Side-chain replacements in a minibinder against a staphylococcal DUF1798 protein

The target is a DUF1798 domain-containing protein from Staphylococcus: MTDALQQKIHIELLDLLDDVKYELTELNAQKGLFINGPANQLLKRGMHMAYVQGQKQAIDNIMTIVEQQFEDQQFLELYDKFQNKITHRNHEETFNFAELNDIPRQFDNFLNQFYQLKGQYFIITHINTLIGDFHS

The starting design is a minibinder of 63 residues: PPIDSPEGERIARRILREALMRLMAISMERPEEARALLREAIEKARPYSTLVVAVLEIFLAFF

Computed backbone of the complex, before any changes:
Amino acid sequence: MTDALQQKIHIELLDLLDDVKYELTELNAQKGLFINGPANQLLKRGMHMAYVQGQKQAIDNIMTIVEQQFEDQQFLELYDKFQNKITHRNHEETFNFAELNDIPRQFDNFLNQFYQLKGQYFIITHINTLIGDFHS
Amino acid sequence: PPIDSPEGERIARRILREALMRLMAISMERPEEARALLREAIEKARPYSTLVVAVLEIFLAFF
């Protein structure tokens, strides 16, 4: 029950996963920055890691759906549900953060979540383009 | 409204929310677009909230 669309998505997800694993390995190998680098670059490294971790989360979720070997219509329905969940989470978390009485106390947690979500958006946008191109 | 007043803060927090929602869609590979958005939001929020400006400036530093 492997469809041409899902096979293309699966191959692309595997390529993206290889890129993510490489990037995480490179980020983890930067001991000099951790020990001797300026603190602001360590913060930027942390946000880059959160972004790549978010990419991996989206890849894993979509890969799990592809691996169920649903018909394309069922796959697109589940994928759309996943995409909508991410979109609603972005709206809700951004609104809740902006309404906090004590933004500074929650800022580090929100910043991590924001960049993770941004990483998920990158993957979704990429896969949406692939789906759009396939159906054109 | 006066800066940091409850009304000013409410306006600035709306600016913050809208900026972050738009920022979500901007690629990490196009940092100048992210910076331009954040600078615009900072200037819009400046009359209303010192806190929101500080938060936006922190986001700007990451791009």
């Amino acid at each position: 029950m492997t469809d041409a669309l899902q096979q293309k998505i699966h191959i692309e997800l595997l390529d993206l996963l290889d890129d993510v694993k490489y990037e995480l390995t490179e980020l983890n190998a930067q001991k000099g920055l951790f020990i001797n680098g300026p603190a602001n670059q360590l913060l930027k490294r942390g946000m880059h890691m959160a972004y790549v971790q978010g990419q991996k989360q989206a890849i894993d979720n979509i890969m799990t759906i592809v691996e169920q070997q649903f018909e394309d219509q069922q796959f697109l329905e589940l994928y759309d549900k996943f995409q909508n969940k991410i979109t609603h989470r972005n709206h809700e978390e951004t609104f809740n953060f902006a309404e906090l009485n004590d933004i500074p106390r929650q800022f580090d947690n929100f910043l991590n979540q924001f960049y993770q979500l941004k990483g998920q958006y990158f993957i979704i946008t990429h896969i949406n383009t692939l789906i759009g191109d396939f159906h054109s | 409204p006066p800066i940091d007043s409850p009304e000013g803060e409410r306006i600035a927090r709306r600016i913050l929310r809208e900026a972050l929602m738009r920022l979500m869609a901007i690629s990490m590979e196009r940092p100048e677009e992210a910076r331009a958005l954040l600078r615009e939001a900072i200037e819009k929020a400046r009359p209303y909230s010192t806190l929101v400006v500080a938060v936006l400036e922190i986001f700007l530093a990451f791009f």

The site is mostly helical and rich in aromatic side chains. The binder's first helix lies along the target's Thr94, Phe97, Phe110 and Phe114, and the loop after it reaches the target's Tyr51 and Lys118. Its third helix covers a strip of the target running from Ile103 past Phe107 and Leu111 to Leu43. All structures and binding outcomes here come from prediction, and none is measured.

The first design puts lysine in place of the binder's Leu20, which rests against the target's Thr94, Phe97, Phe110 and Phe114. The predicted verdict is much worse binding, and the start remains the working design. No reliable bound arrangement emerges, probably because a charged amine is costly to bury among phenylalanine rings.

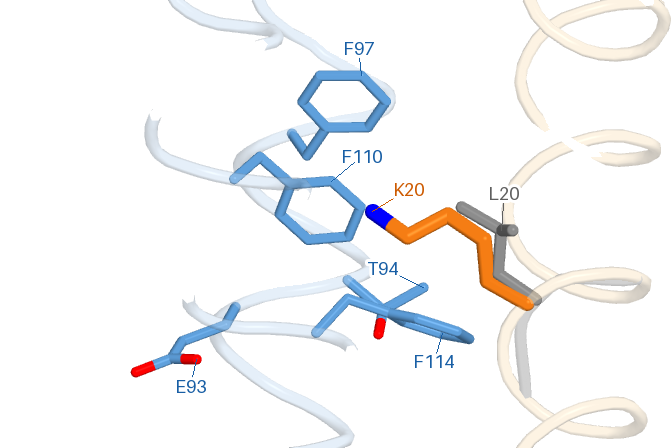
Lysine (orange) in place of Leu20 (gray), laid onto the earlier pose, with the target's Thr94, Phe97, Phe110 and Phe114 in blue. In every panel, a dashed line is a polar contact in that particular model; the text goes by what most predictions agree on, which may be fewer bonds.

Proline goes in place of Ser27, a binder loop residue with no consistent target contact. This variant is predicted to bind better and becomes the working design. Pro27 meets the target's Phe122, while the binder's Met28 gains contact with the target's His48 and the binder's Glu29 hydrogen-bonds to the target's Tyr51. The binder's Met21 loses touch with the target's Asn90. Proline restricts the backbone, so it may hold the whole loop in a shape that suits this surface.

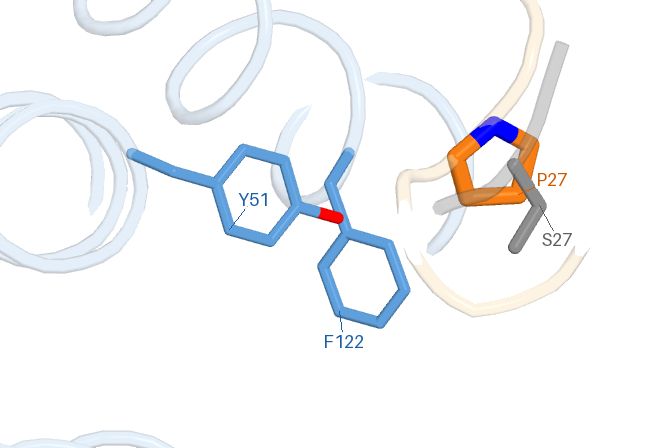
Proline in place of Ser27, with the target's Tyr51 and Phe122.

Next comes valine in place of the binder's Met28, which reaches from the loop to the target's His48, Tyr51, Tyr115 and Lys118. The modelled complex appears less stable than the working design, so methionine stays. Valine retains only Tyr51 and Lys118, and the neighbouring binder residues lose the Phe122 contact and the Tyr51 hydrogen bond. A short, branched side chain probably cannot span the patch as flexible methionine does.

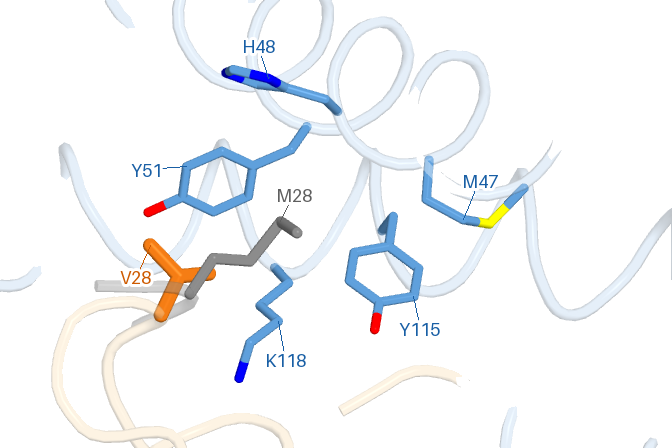
Valine in place of Met28, with the target's His48, Tyr51, Tyr115 and Lys118.

At the binder's C terminus, aspartate goes in place of Phe63, which only grazes the target's Tyr115. The replacement seems to enhance predicted affinity and joins Pro27 in the working design. Asp63 hydrogen-bonds to Tyr115, although the binder's Arg13 stops packing against the target's Ala98. The likely benefit is the exchange of a little-used ring for a carboxylate that can pair with the tyrosine hydroxyl.

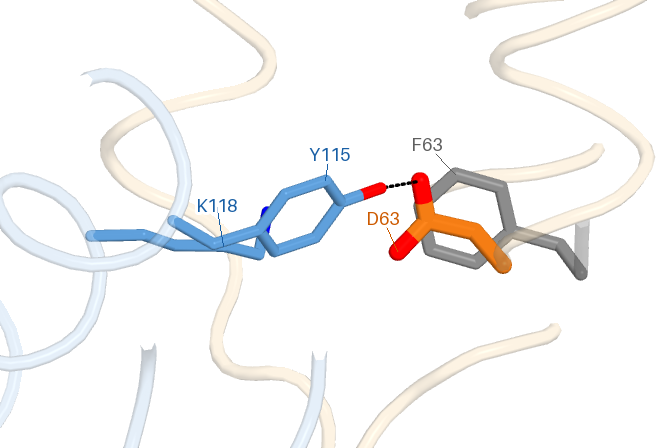
Aspartate in place of Phe63, with the target's Tyr115 and Lys118.

In the binder's third helix, glutamine goes in place of Phe59, which nestles among the target's Phe107, Phe110, Leu111 and Phe114. Computed binding worsens sharply, and phenylalanine is kept. The variant has no dependable placement on the target. A polar amide would presumably give up water here without finding hydrogen-bond partners in return.

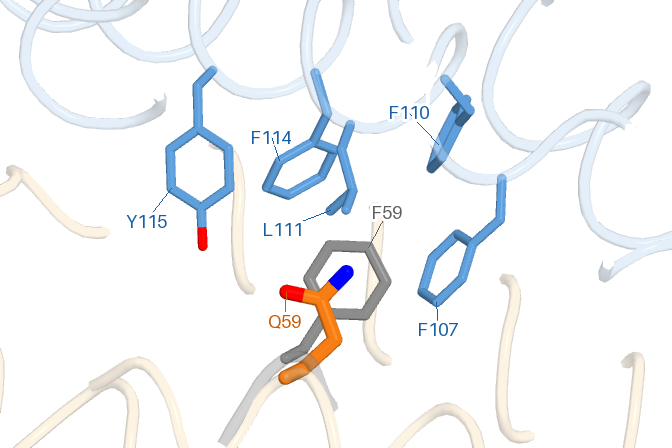
Glutamine in place of Phe59, laid onto the earlier pose, with the target's Phe107, Phe110, Leu111 and Phe114.

Another design has threonine in place of Pro31, which sits in the binder's second helix and makes no lasting contact with the target. It is predicted to bind about as well, and the working design stands. Threonine finds no partner either, consistent with a position outside the interface. Nearby, the binder's Met28 trades the target's Lys118 for Met47.

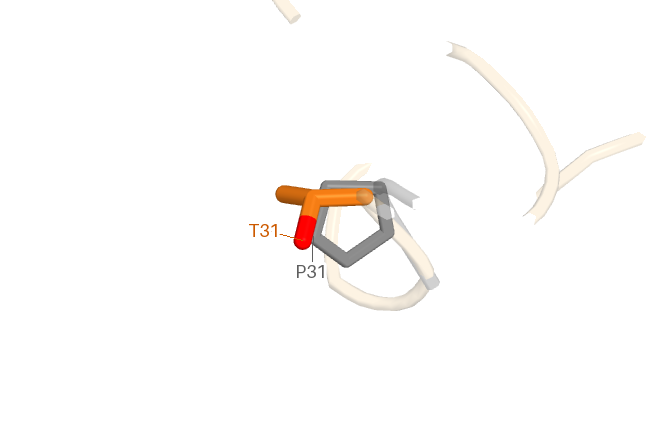
Threonine in place of Pro31, with no target residue close enough to draw.

Arginine then goes in place of Pro27, the binder loop residue that leans on the target's Phe122. Carrying it, the complex is predicted to be far less stable, and proline stays. No trustworthy pose is available to show why. Losing the loop's rigidity may contribute, and so may bringing a long, positive side chain close to the target's Lys118.

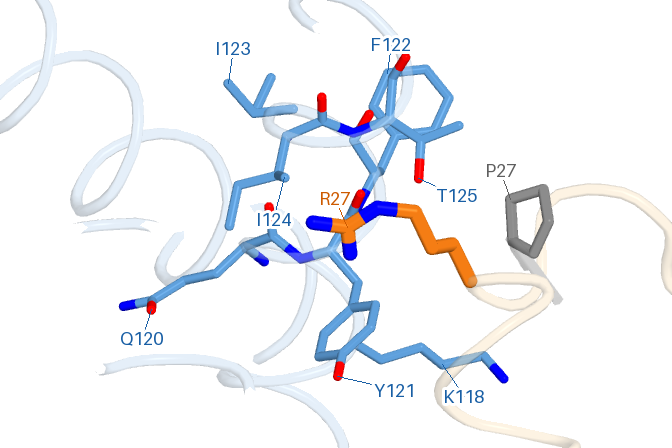
Arginine in place of Pro27, laid onto the earlier pose, with the target's Lys118, Tyr121 and Phe122.

Near the end of the binder's third helix, isoleucine goes in place of Phe62, which touches the target's Leu43, Lys44, Met47 and Leu111. The replacement seems to raise computed affinity and enters the working design beside Pro27 and Asp63. Ile62 gives up Lys44, keeps the rest and adds the target's Tyr115, against which the binder's Asp63 now also packs. The smaller hydrophobic side chain may let the helix end settle more snugly, enough to outweigh a new approach of like charges between the binder's Arg35 and the target's Lys44.

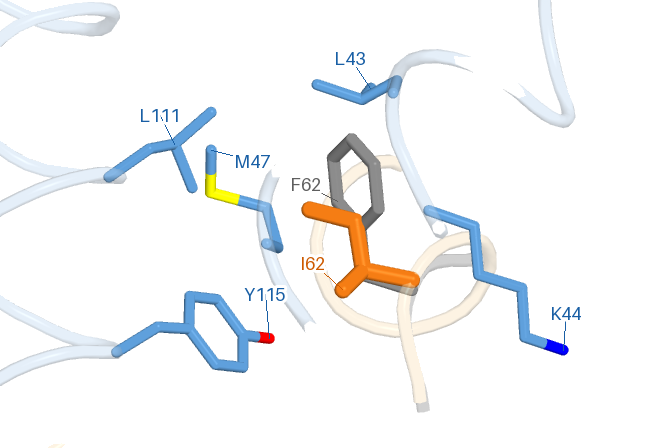
Isoleucine in place of Phe62, with the target's Leu43, Lys44, Met47, Leu111 and Tyr115.

Proline goes in place of Ile3, in the binder's N-terminal loop, where there is no regular target contact. Predicted binding holds steady, and isoleucine is retained. Proline also stays clear of the target, so the interface probably feels little of the change.

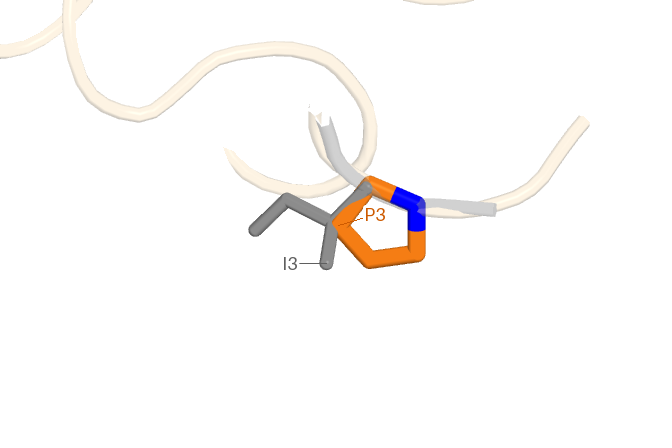
Proline in place of Ile3, with no target residue near enough to show.

Leucine goes in place of the binder's Phe59, which now touches the target's Tyr115 as well as Phe107, Phe110, Leu111 and Phe114. This variant is expected to bind much as before and is not carried forward. Leucine keeps only the Tyr115 contact, so the contacts do not explain the tolerance. Set beside glutamine, it suggests that nonpolar character matters more here than the ring.

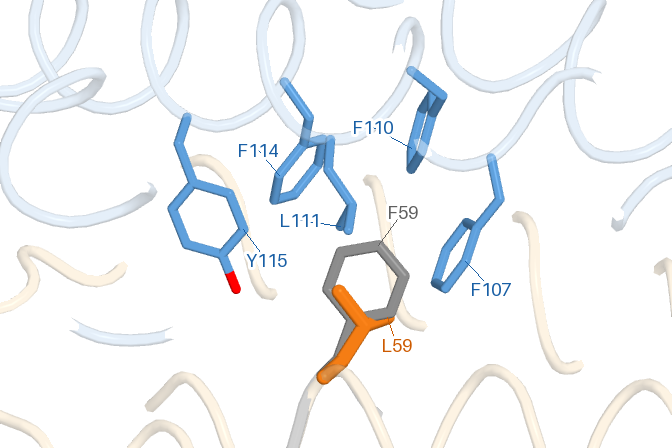
Leucine in place of Phe59, with the target's Phe107, Phe110, Leu111, Phe114 and Tyr115.

Tyrosine goes in place of the binder's Leu51, a third-helix residue lying against the target's Ile103 and Pro104. The modelled complex appears about as stable as the working design, which keeps leucine. The ring meets the target's Asn101, Asp102 and Ile103, while the binder's Arg13, Leu20 and Val55 lose their packing with the target's Ile103, Phe110 and Phe107, respectively. Gains and losses may roughly cancel.

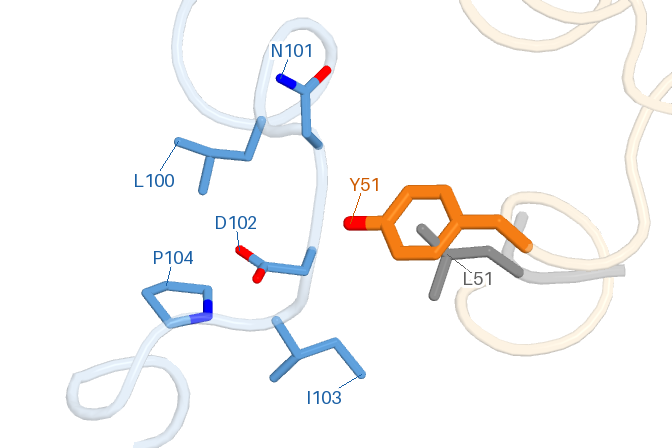
Tyrosine in place of the binder's Leu51, with the target's Asn101, Asp102, Ile103 and Pro104.

In the binder's first helix, serine goes in place of Leu23, whose side chain touches the target's Phe114 and whose backbone hydrogen-bonds to the target's Lys118. Predicted affinity seems essentially intact, and the working design is unchanged. Serine loses Phe114, and the binder's Leu20 parts from the target's Thr94. The hydrogen bond, which needs no particular side chain, survives and may be this position's more useful contribution.

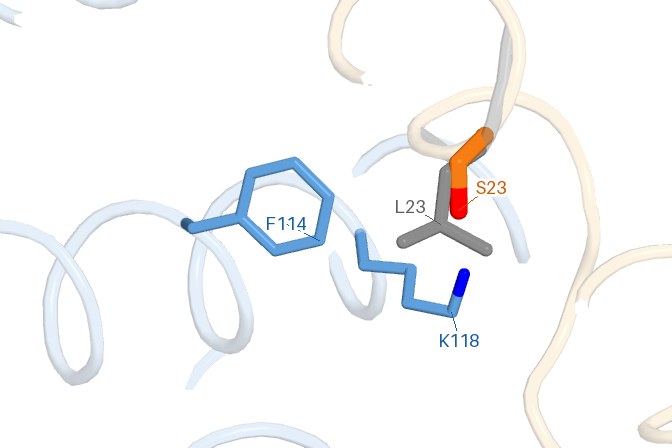
Serine in place of Leu23, with the target's Phe114 and Lys118.

Methionine goes in place of the binder's Phe59, amid the target's Phe107, Phe110, Leu111, Phe114 and Tyr115. The computed verdict is little change in binding, so phenylalanine remains. Methionine reaches all of these but Phe107 and, as in the leucine variant, the binder's Leu16 picks up the target's Phe97. This again suggests that the patch accepts hydrophobic side chains of several shapes.

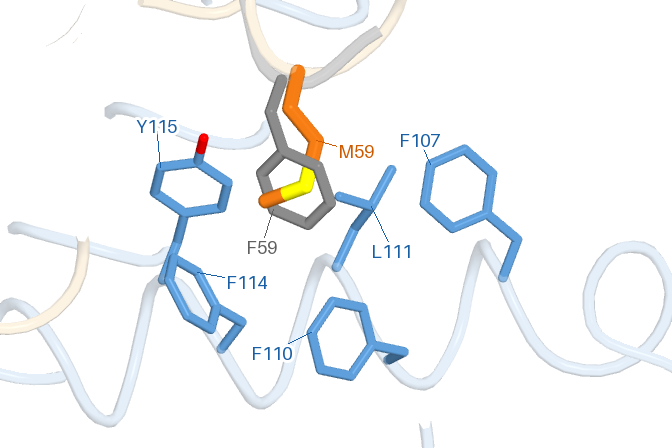
Methionine in place of Phe59, with the target's Phe107, Phe110, Leu111, Phe114 and Tyr115.

Proline goes in place of Arg17, which extends from the binder's first helix onto the target's Phe95. The variant is predicted to bind about equally well and is not adopted. Proline only brushes the target's Thr94. The binder's Leu16 gains the target's Phe97, while its Arg13 and Leu51 lose the target's Ile103 and Pro104. Proline usually strains a helix, and the contacts leave its acceptance here unexplained.

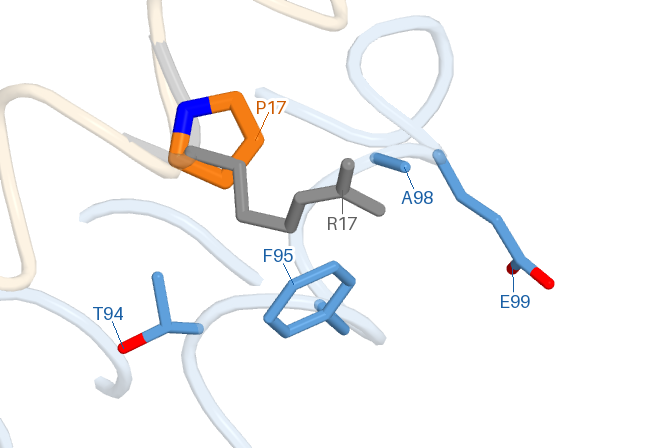
Proline in place of Arg17, with the target's Thr94, Phe95, Ala98 and Glu99.

Tyrosine goes in place of the binder's Leu23, which lies on the target's Phe114 and bonds through its backbone to the target's Lys118. The predicted complex appears roughly as stable as the working design, and leucine stays. Tyr23 keeps both interactions, packs against the target's Tyr115 and Lys118, and hydrogen-bonds to Tyr115. The binder's Arg35 no longer crowds the target's Lys44, but the binder's Asp63 loses its hold on Tyr115. One partner for Tyr115 appears simply to displace another.

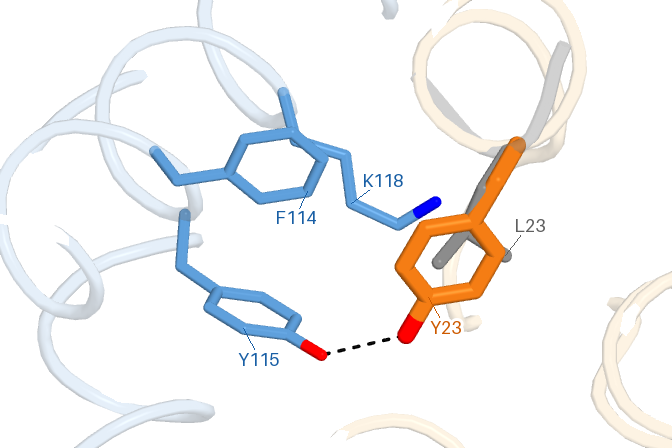
Tyrosine in place of Leu23, with the target's Phe114, Tyr115 and Lys118.

Valine goes in place of Arg13, in the binder's first helix, which hydrogen-bonds to the target backbone at Ala98 and Leu100 and rests on the target's Ile103. The replacement seems to diminish predicted affinity greatly, and arginine is kept. No convincing bound arrangement remains. Valine has neither the reach nor the donor groups for those hydrogen bonds, which probably anchor this end of the interface.

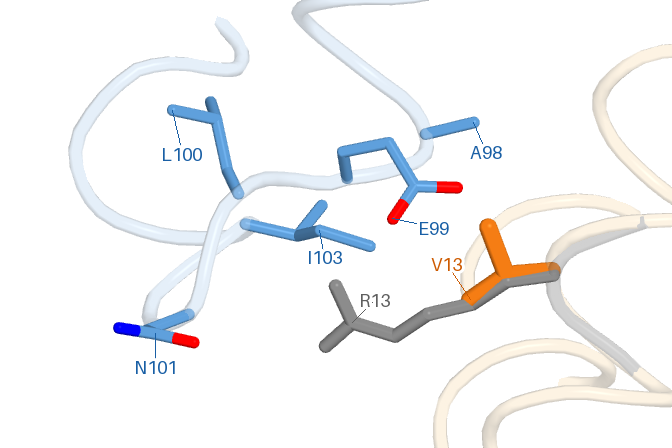
Valine in place of Arg13, laid onto the earlier pose, with the target's Ala98, Leu100 and Ile103.

The best design overall carries Pro27, Ile62 and Asp63 and is predicted to bind far better than the start: PPIDSPEGERIARRILREALMRLMAIPMERPEEARALLREAIEKARPYSTLVVAVLEIFLAID

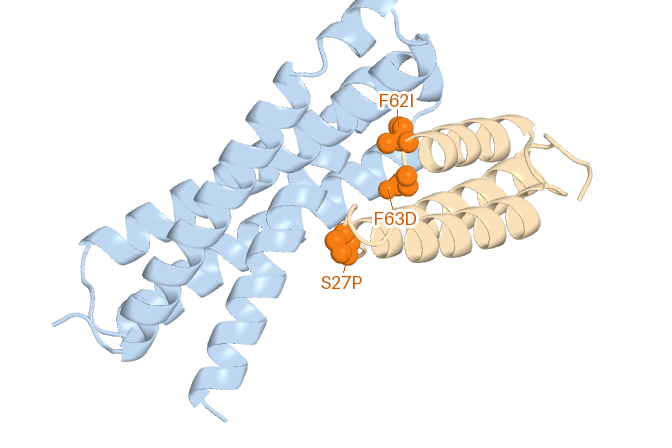
The final complex, with the target pale blue, the binder pale orange and the side chains that differ from the start as orange spheres.

The predictions favour a binder with a hydrophobic centre and polar anchors at either end. In the centre, its Leu20 and Phe59 cover the target's aromatic patch around Phe110 and Phe114, with leucine or methionine serving about as well at position 59. At one end, the binder's Arg13 bonds to the target backbone. At the other, its Asp63 bonds to the target's Tyr115 and, in the final model, forms a salt bridge with the target's Lys118. Isoleucine is favoured over phenylalanine at binder position 62, and the loop does best with rigid proline at 27 and long, flexible methionine at 28.

Binder positions 3, 17, 23, 31 and 51 accept the replacements tried without predicted gain, even where contacts are added. The models count against lysine at 20 or glutamine at 59 in the hydrophobic centre, arginine at 27, and short valine at 13 or 28, where reach appears to matter.